A minibinder against a ChrR-like cupin domain-containing protein

The starting design is a 91-residue minibinder that lays one of its strands alongside a strand of its target, a ChrR-like cupin domain-containing protein from Verrucomicrobiota, and rests a helix against a nearby loop. Every verdict on binding comes from a predicted interface, so structures and outcomes alike are computed, not measured.

Target sequence: MFPYVALSKDKKWMPGPYSGVELMVLHKNEQTGGVTVLRKFAAGTTVPAHVHPQANETAFILSGEWEESGVVYSQGTCFFAPKGEQHGPHIALTEVISLTAFDGPLTVV

Starting design: GIEVKLKYEDEDNFWFEIEFDGHRIVIFNPQISRLLREFDTIDPKISDLEVEIDLEKKGNIWHVKIEIEVEDKKGRKKKLELEFEIPSLNQ

Backbone model:
Amino acid sequence: MFPYVALSKDKKWMPGPYSGVELMVLHKNEQTGGVTVLRKFAAGTTVPAHVHPQANETAFILSGEWEESGVVYSQGTCFFAPKGEQHGPHIALTEVISLTAFDGPLTVV
Amino acid sequence: GIEVKLKYEDEDNFWFEIEFDGHRIVIFNPQISRLLREFDTIDPKISDLEVEIDLEKKGNIWHVKIEIEVEDKKGRKKKLELEFEIPSLNQ
Repeated sequence: MFPYVALSKDKKWMPGPYSGVELMVLHKNEQTGGVTVLRKFAAGTTVPAHVHPQANETAFILSGEWEESGVVYSQGTCFFAPKGEQHGPHIALTEVISLTAFDGPLTVV
Repeated sequence: GIEVKLKYEDEDNFWFEIEFDGHRIVIFNPQISRLLREFDTIDPKISDLEVEIDLEKKGNIWHVKIEIEVEDKKGRKKKLELEFEIPSLNQ
């Protein structure tokens, strides 16, 4: 059995670090600073190339069409961005919902 | 100069934005929320935090050190340090 359960229906979407991006915090790891979030990208949102210097990022597309380097990905795709490595730009061709886990503080540069 | 913004609505929506030399750093760190809660801060705002930012440029790299300190009403202190590197924009 899981010691922690979060129901997304009980949480709120809050502004994220870029225009067109919202976050919903599902879990906070107060020992590491890590977070697990849902991300919602409005259709047409472009996220510029960026770095997470304090965390590895694992992202999984739950819905929508997501463009990386000219290739379109959809539901069921998993992305990994190692700590300190630049990734992006990303384009949400439709509204995109993804589940994202950071294994340290969510820092965007 | 260095600009610091605190965006706080509740412990799930508490993060910093730091701008310097064309760089923008946005931080959401649950350890900061824990720090505020552990030190009996009645109204968590940036005035209850001392933030010290140390920036050192070595070649094309900025070394960033952020120290966050909370002091309770009895003068007891606790600190959290964040340390990382970012590439310089060469501006």

On the binder's third strand, V26 and F28 make backbone hydrogen bonds with target V108 and L106. The F28 ring lies against target V25 and V35, while binder I25 and I27 meet target V109 and T107, and binder R24 hydrogen-bonds to the backbone of target P17. The helix faces the target loop around E30, which forms a salt bridge with binder R37. On the flanks, binder D12 pairs with target K28, and F84, on the binder's sixth strand, covers target P53, Q54 and T107. Each step mutates the baseline, meaning the best design so far.

1. For the variant with N13T, F28P, L82V and E85D, predicted affinity falls relative to the starting design. No reliable bound structure emerges, so only the old contacts can guide us. Binder N13 sits against target M14, while binder L82 and E85 only graze the target. Proline at 28 removes both the ring that covers target V25 and V35 and the amide hydrogen available for strand pairing. That makes it the natural suspect, although it is not tested alone.

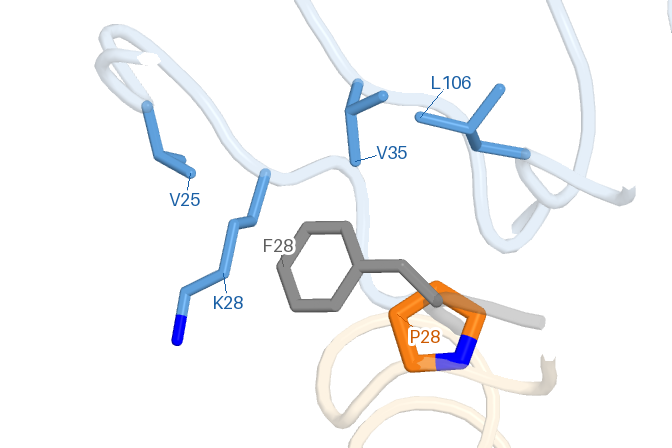
F28P laid onto the earlier pose, with the old side chain gray, the new one orange, and target V25, K28, V35 and L106 blue. The close-ups each come from a single predicted structure, whose polar contacts are dashed; the text goes by what most predictions agree on, which may be fewer bonds.

2. The I25F and E83K variant shows a predicted loss in affinity. In the baseline, binder I25 rests on target V109 and binder E83 just brushes target Q54. The variant cannot be placed with confidence. A phenyl ring may be too bulky beside the paired strands, but the charge reversal could also contribute.

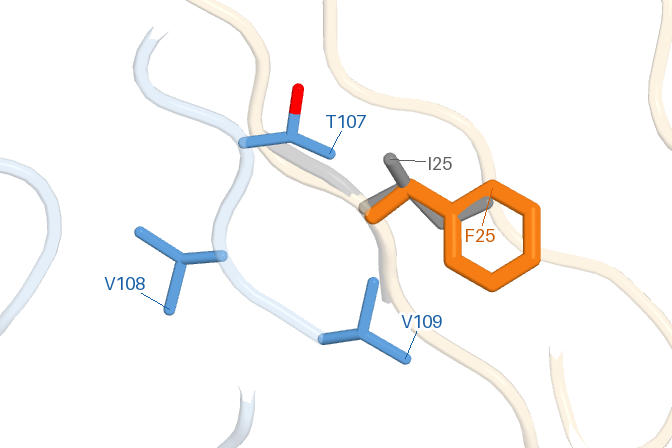
I25F beside target T107, V108 and V109.

3. When R24M is applied, binding is expected to weaken. Methionine keeps much of arginine's length but cannot donate its hydrogen bond to the backbone of target P17. Losing that bond, or the positive charge, is a plausible cause, though there is no trustworthy pose to check.

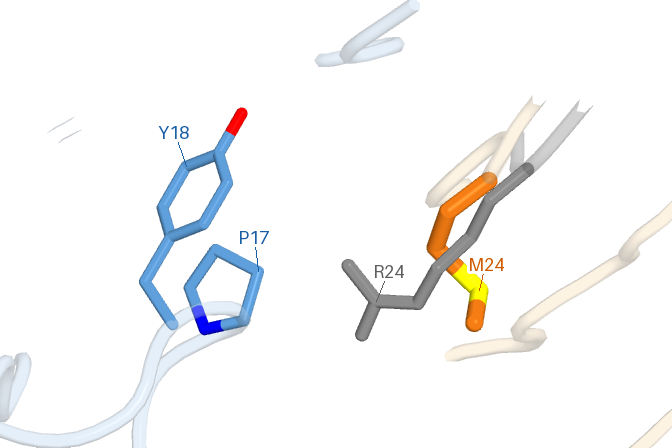
R24M near target P17 and Y18.

4. With N29D and Q31R, predicted affinity rises. Binder D29 lies against target P105 just as the asparagine does. On the helix, the arginine gives up the glutamine's hydrogen bond to the backbone of target Q31 but spreads along target E30, Q31, T32 and G33, and binder R34 gains a hydrogen bond to the backbone of target E30. A long, positive side chain probably suits this acidic spot, although the two mutations cannot be separated. Both enter the baseline.

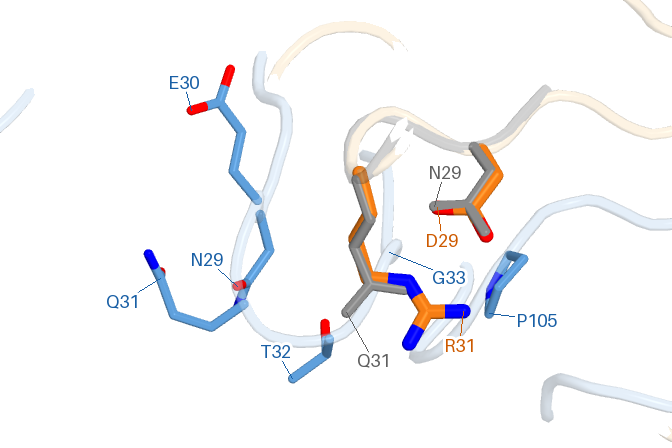
Q31R and N29D with target N29 through G33 and P105.

5. Combining D12N, R24V, I27S and F28E brings a large loss in predicted affinity. In the baseline, binder D12 hydrogen-bonds through its backbone to target K28, binder R24 reaches target P17, and binder I27 leans on target T107. The variant has no convincing docked position. A carboxylate in place of F28 would be costly to bury against target V25 and V35, but so much of the third strand changes that the blame cannot be assigned.

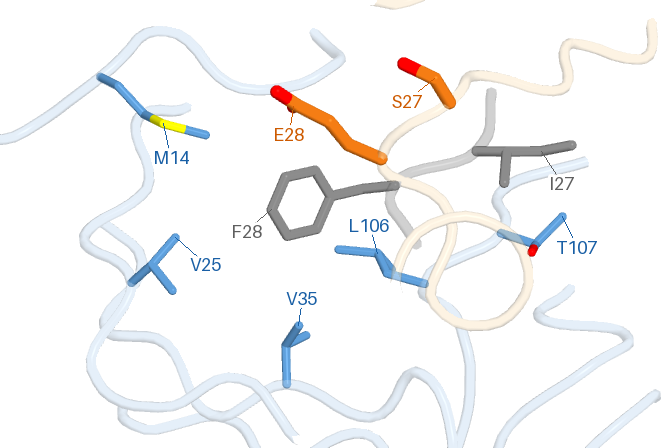
F28E and I27S laid onto the earlier pose, with target M14, V25, V35, L106 and T107.

6. When I25F and F28E go in together, modelled binding weakens sharply. Both alter hydrophobic contacts, binder 25 with target V109 and binder 28 with target V25 and V35, and the binder's placement becomes uncertain. The drop exceeds that of step 2, which also carries I25F. This fits the idea that the valine patch rejects a charge, without isolating it.

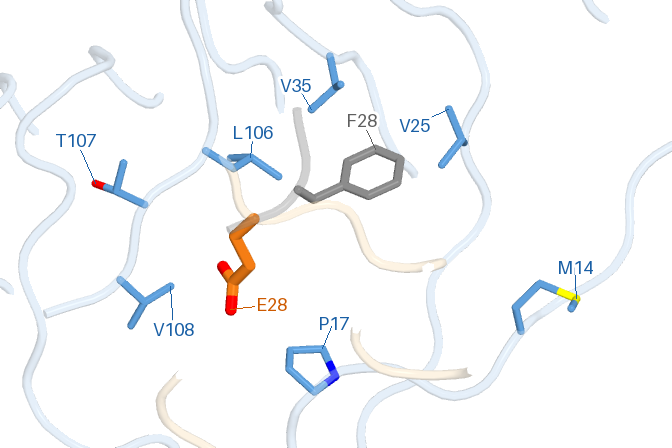
F28E among target M14, P17, V25, V35 and L106 through V108.

7. For the V26L and D29P variant, predicted affinity falls far below the baseline. Binder V26 pairs with target V108 and touches target P17, while binder D29 meets target P105 just past the strand's end. Leucine could crowd the first site, and proline could distort the backbone at the second. Without a dependable complex, both remain guesses.

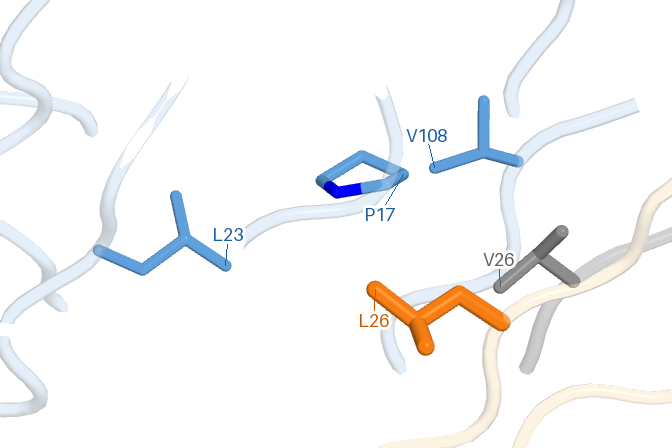
V26L with target P17, L23 and V108.

8. I25K alone gives a large predicted loss in affinity. A branched hydrocarbon lying against target V109 becomes a flexible, charged side chain, and no clear binding mode survives. Lysine probably pays too much to shed its water here. Taken with the I25F variants, this suggests a site that prefers a compact hydrophobic residue.

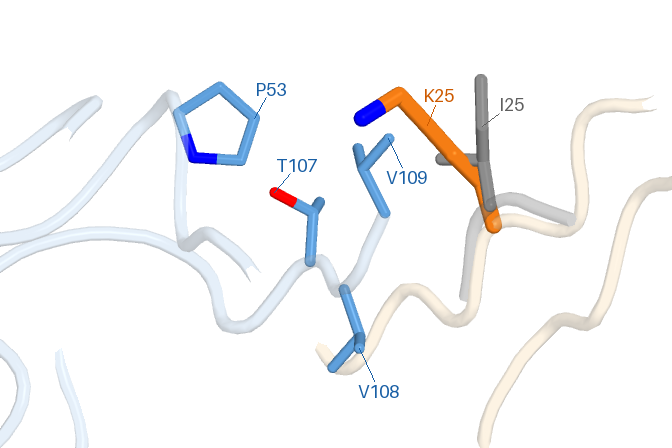
I25K with target P53, T107, V108 and V109.

9. With R31D, the hold on the target is predicted to weaken. The aspartate leaves the arginine's place along the loop and forms a salt bridge with target K28, but sits near the like charge of target E30. The pose shifts: binder D29 also pairs with target K28, binder N13 bonds to the backbone of target P15, and binder P30 reaches target V25. In exchange, binder D12 loses its backbone bond to target K28, and binder W15 and I27 come off target L23 and T107. The new salt bridges apparently do not repay the repulsion and lost packing.

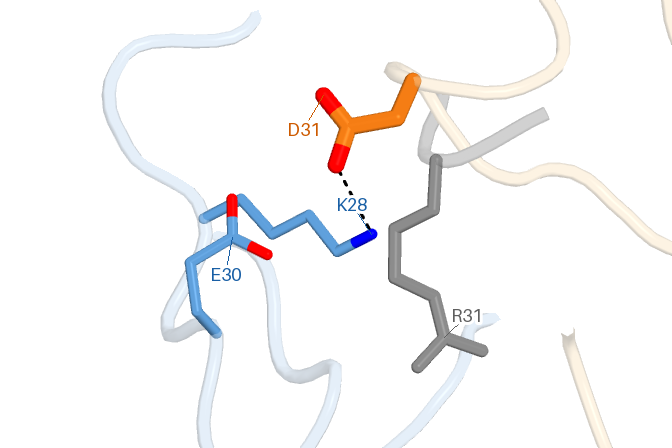
R31D with target K28 and E30, the old binder laid onto the new pose.

10. For E85D, computed affinity rises over the baseline. This sixth-strand residue keeps its charge, shortens by a methylene, and only skims target P53 in either form, so the contacts do not explain the gain. The mutation, previously part of the losing set in step 1, is carried forward.

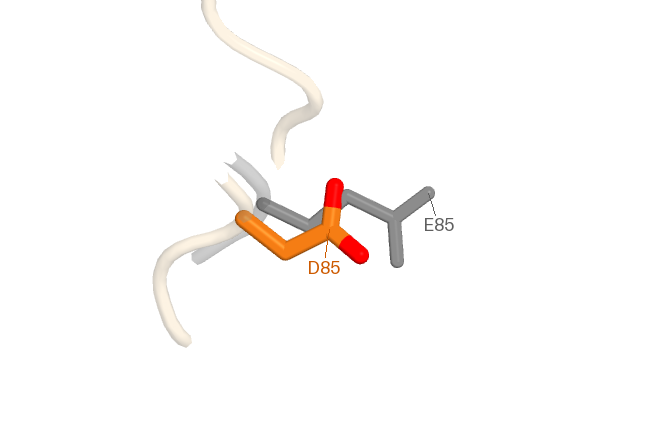
E85D, with no target residue close enough to be drawn.

11. The variant carrying R24M, F28D, R31L and R37E shows a steep loss in predicted affinity. It yields no credible pose, but the old contacts suggest several causes. Binder 24 can no longer bond to target P17, and an acid replaces the ring against target M14, V25 and V35. The helix also loses the arginines at 31 and 37 that face target E30, with a potential repulsion replacing the salt bridge.

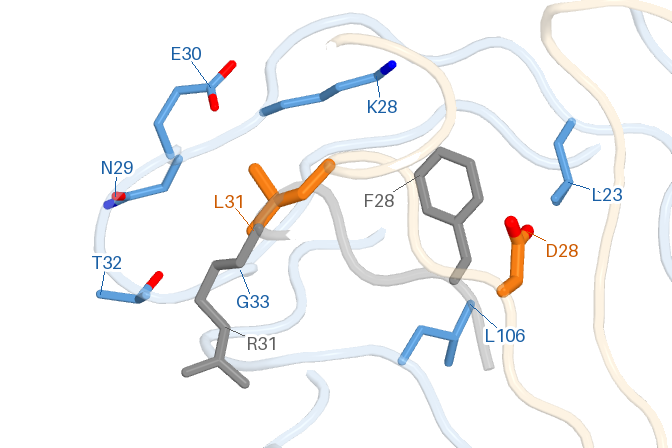
F28D and R31L with target L23, K28, N29, E30, T32, G33 and L106.

12. When R34K and L82M are applied, binding is expected to strengthen. Binder K34 stays against target E30 and keeps the positive charge, though it drops the arginine's hydrogen bond to that residue's backbone. Binder M82 lies on target Q54, as the leucine does. The more flexible methionine may settle better, but no new contact accounts for the gain. Both mutations join the baseline.

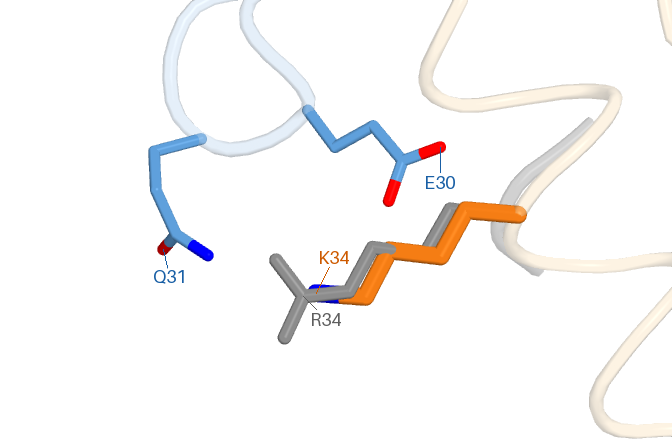
R34K next to target E30 and Q31.

13. With K5E, H23I, T41V and I53V, predicted affinity goes up. None of these binder positions has a lasting target contact beforehand, and afterwards only I23 grazes target V109. Elsewhere, binder V26 now packs against target V108 and binder I86 against target P53. The effect may be indirect, perhaps through the strand-favoring isoleucine steadying the third strand, but no single mutation can be credited. All four are kept.

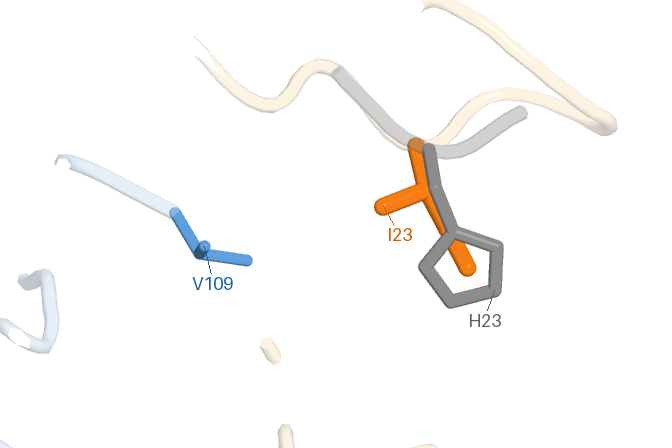
H23I near target V109.

14. K34Q together with F84M gives a computed loss in affinity. Binder Q34 still touches target E30, and binder M84 still meets target P53 and Q54, but binder V26 loses its packing with target V108. The neighbors stay while the chemistry changes: a positive charge disappears beside a glutamate, and a flat ring disappears from a proline. Either could account for the loss.

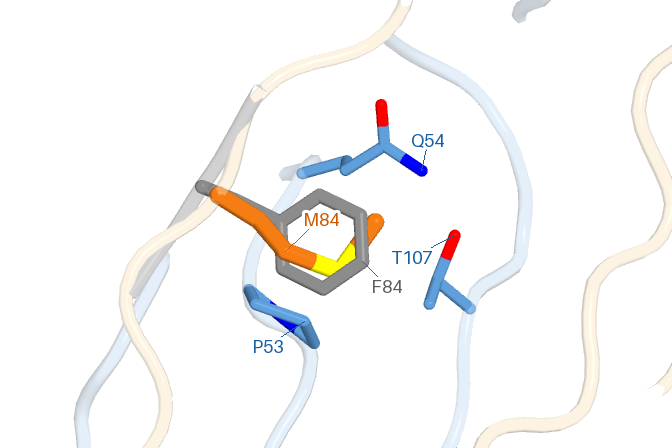
F84M with target P53, Q54 and T107.

15. When Y8L is applied, predicted binding stays about the same. The tyrosine, on the binder's first strand, lies against target M14 and P15, whereas leucine makes no consistent contact. Binder V26 again loses its packing with target V108, so these contacts seem to matter little on balance. The baseline keeps Y8.

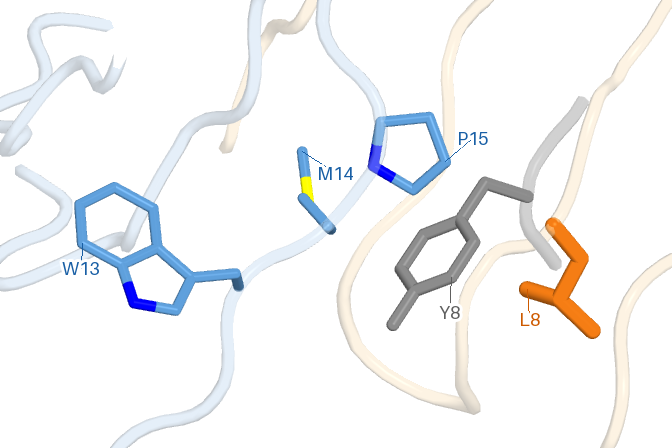
Y8L near target W13, M14 and P15.

16. For the variant with D12L, R24M, M82R and I86V, predicted affinity drops a long way. Binder R82 gains hydrogen bonds to target Q54 and T107 and touches target P105, while binder V26 and F84 pick up target P17 and T107. However, binder L12 and M24 lose the hydrogen bonds to target K28 and P17, and the shorter V86 keeps target V109 but lets go of P53. Binder V26, I27 and P30 also lose packing with target V108, T107 and V35, respectively. New polar contacts at the rim seem unable to offset such widespread loosening.

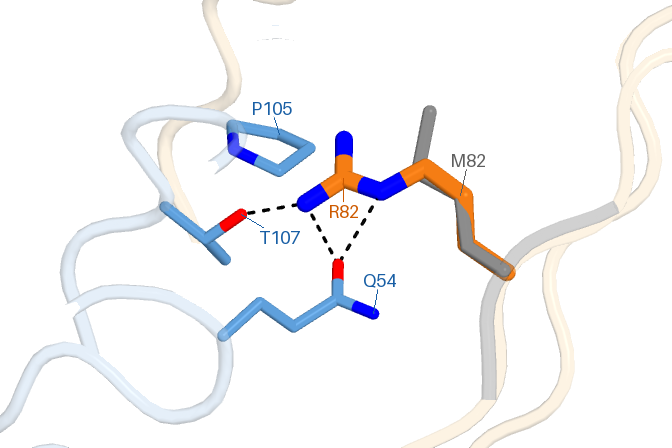
M82R with target Q54, P105 and T107.

17. The D12W and F84Y variant suffers a large predicted loss in affinity. Binder W12 hardly reaches target K28, whose hydrogen bond passes to the backbone of binder E11. Binder Y84 keeps target Q54 but loses P53, and binder M82, I86 and V26 lose packing with target Q54, P53 and V108. The added hydroxyl may unseat the sixth strand, or the bulky tryptophan may disturb its own loop.

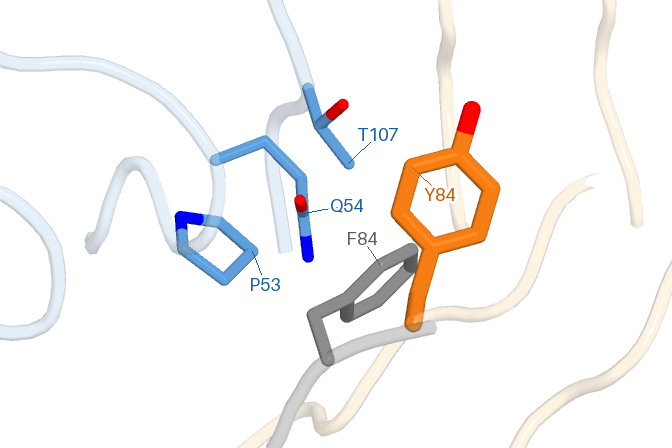
F84Y with target P53, Q54 and T107.

18. With Y8F, binding is predicted to strengthen. Phenylalanine gives up the tyrosine's contacts with target M14 and P15. Nearby, the backbone hydrogen bond to target K28 moves from binder D12 to E11, which also approaches the like charge of target E30. Binder D12 settles onto target V25, and binder P30 leaves target V35. These trades do not clearly explain the gain. Since leucine also loses contact yet brings no benefit, the ring may help within the binder itself. Y8F is kept.

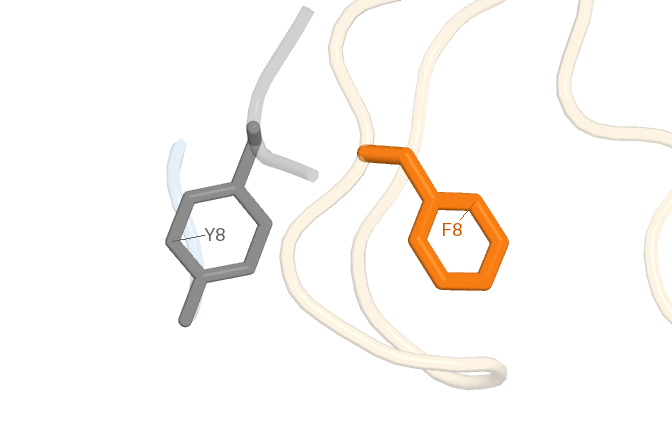
Y8F, with the old binder laid onto the new pose and no target residue close enough to be drawn.

The best design is the one from step 18, which carries K5E, Y8F, H23I, N29D, Q31R, R34K, T41V, I53V, L82M and E85D. Its interface is modelled with confidence, and its predicted binding is far better than that of the starting design.

Final design: GIEVELKFEDEDNFWFEIEFDGIRIVIFDPRISKLLREFDVIDPKISDLEVEVDLEKKGNIWHVKIEIEVEDKKGRKKKLEMEFDIPSLNQ

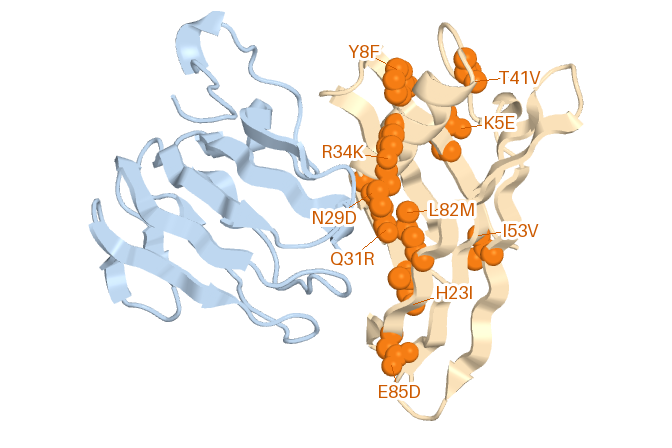
The whole final complex, with the target pale blue, the binder pale orange and the side chains that differ from the start as orange spheres.

The predictions favor a binder that pairs a strand with target L106 and V108 and lines it with hydrophobic side chains. That means isoleucine at binder 25 against target V109, β-branched residues at 26 and 27, and phenylalanine at 28 over target V25, V35 and L106. Binder W15, never mutated, extends this surface onto target P17 and L23. Every variant that puts a charge at binder 25 or 28, or a proline at 28 or 29, fares worse, though only I25K is tested alone. Arginine is preferred to methionine at binder 24, even though its bond to target P17 is not among the final contacts.

Around that core, the predictions favor complementary charge: positive side chains at binder 31, 34 and 37 toward the target's E30 loop, and aspartate at binder 12 toward target K28. On the binder's sixth strand they favor keeping M82, F84 and I86 over target P53 and Q54, although the evidence there, as at 12, 34 and 37, comes from combined mutations. They argue against acids on the helix face near target E30, and against trading central packing for extra polar contacts at the edge. Conservative changes with little or no target contact, such as E85D and Y8F, can still improve predicted binding.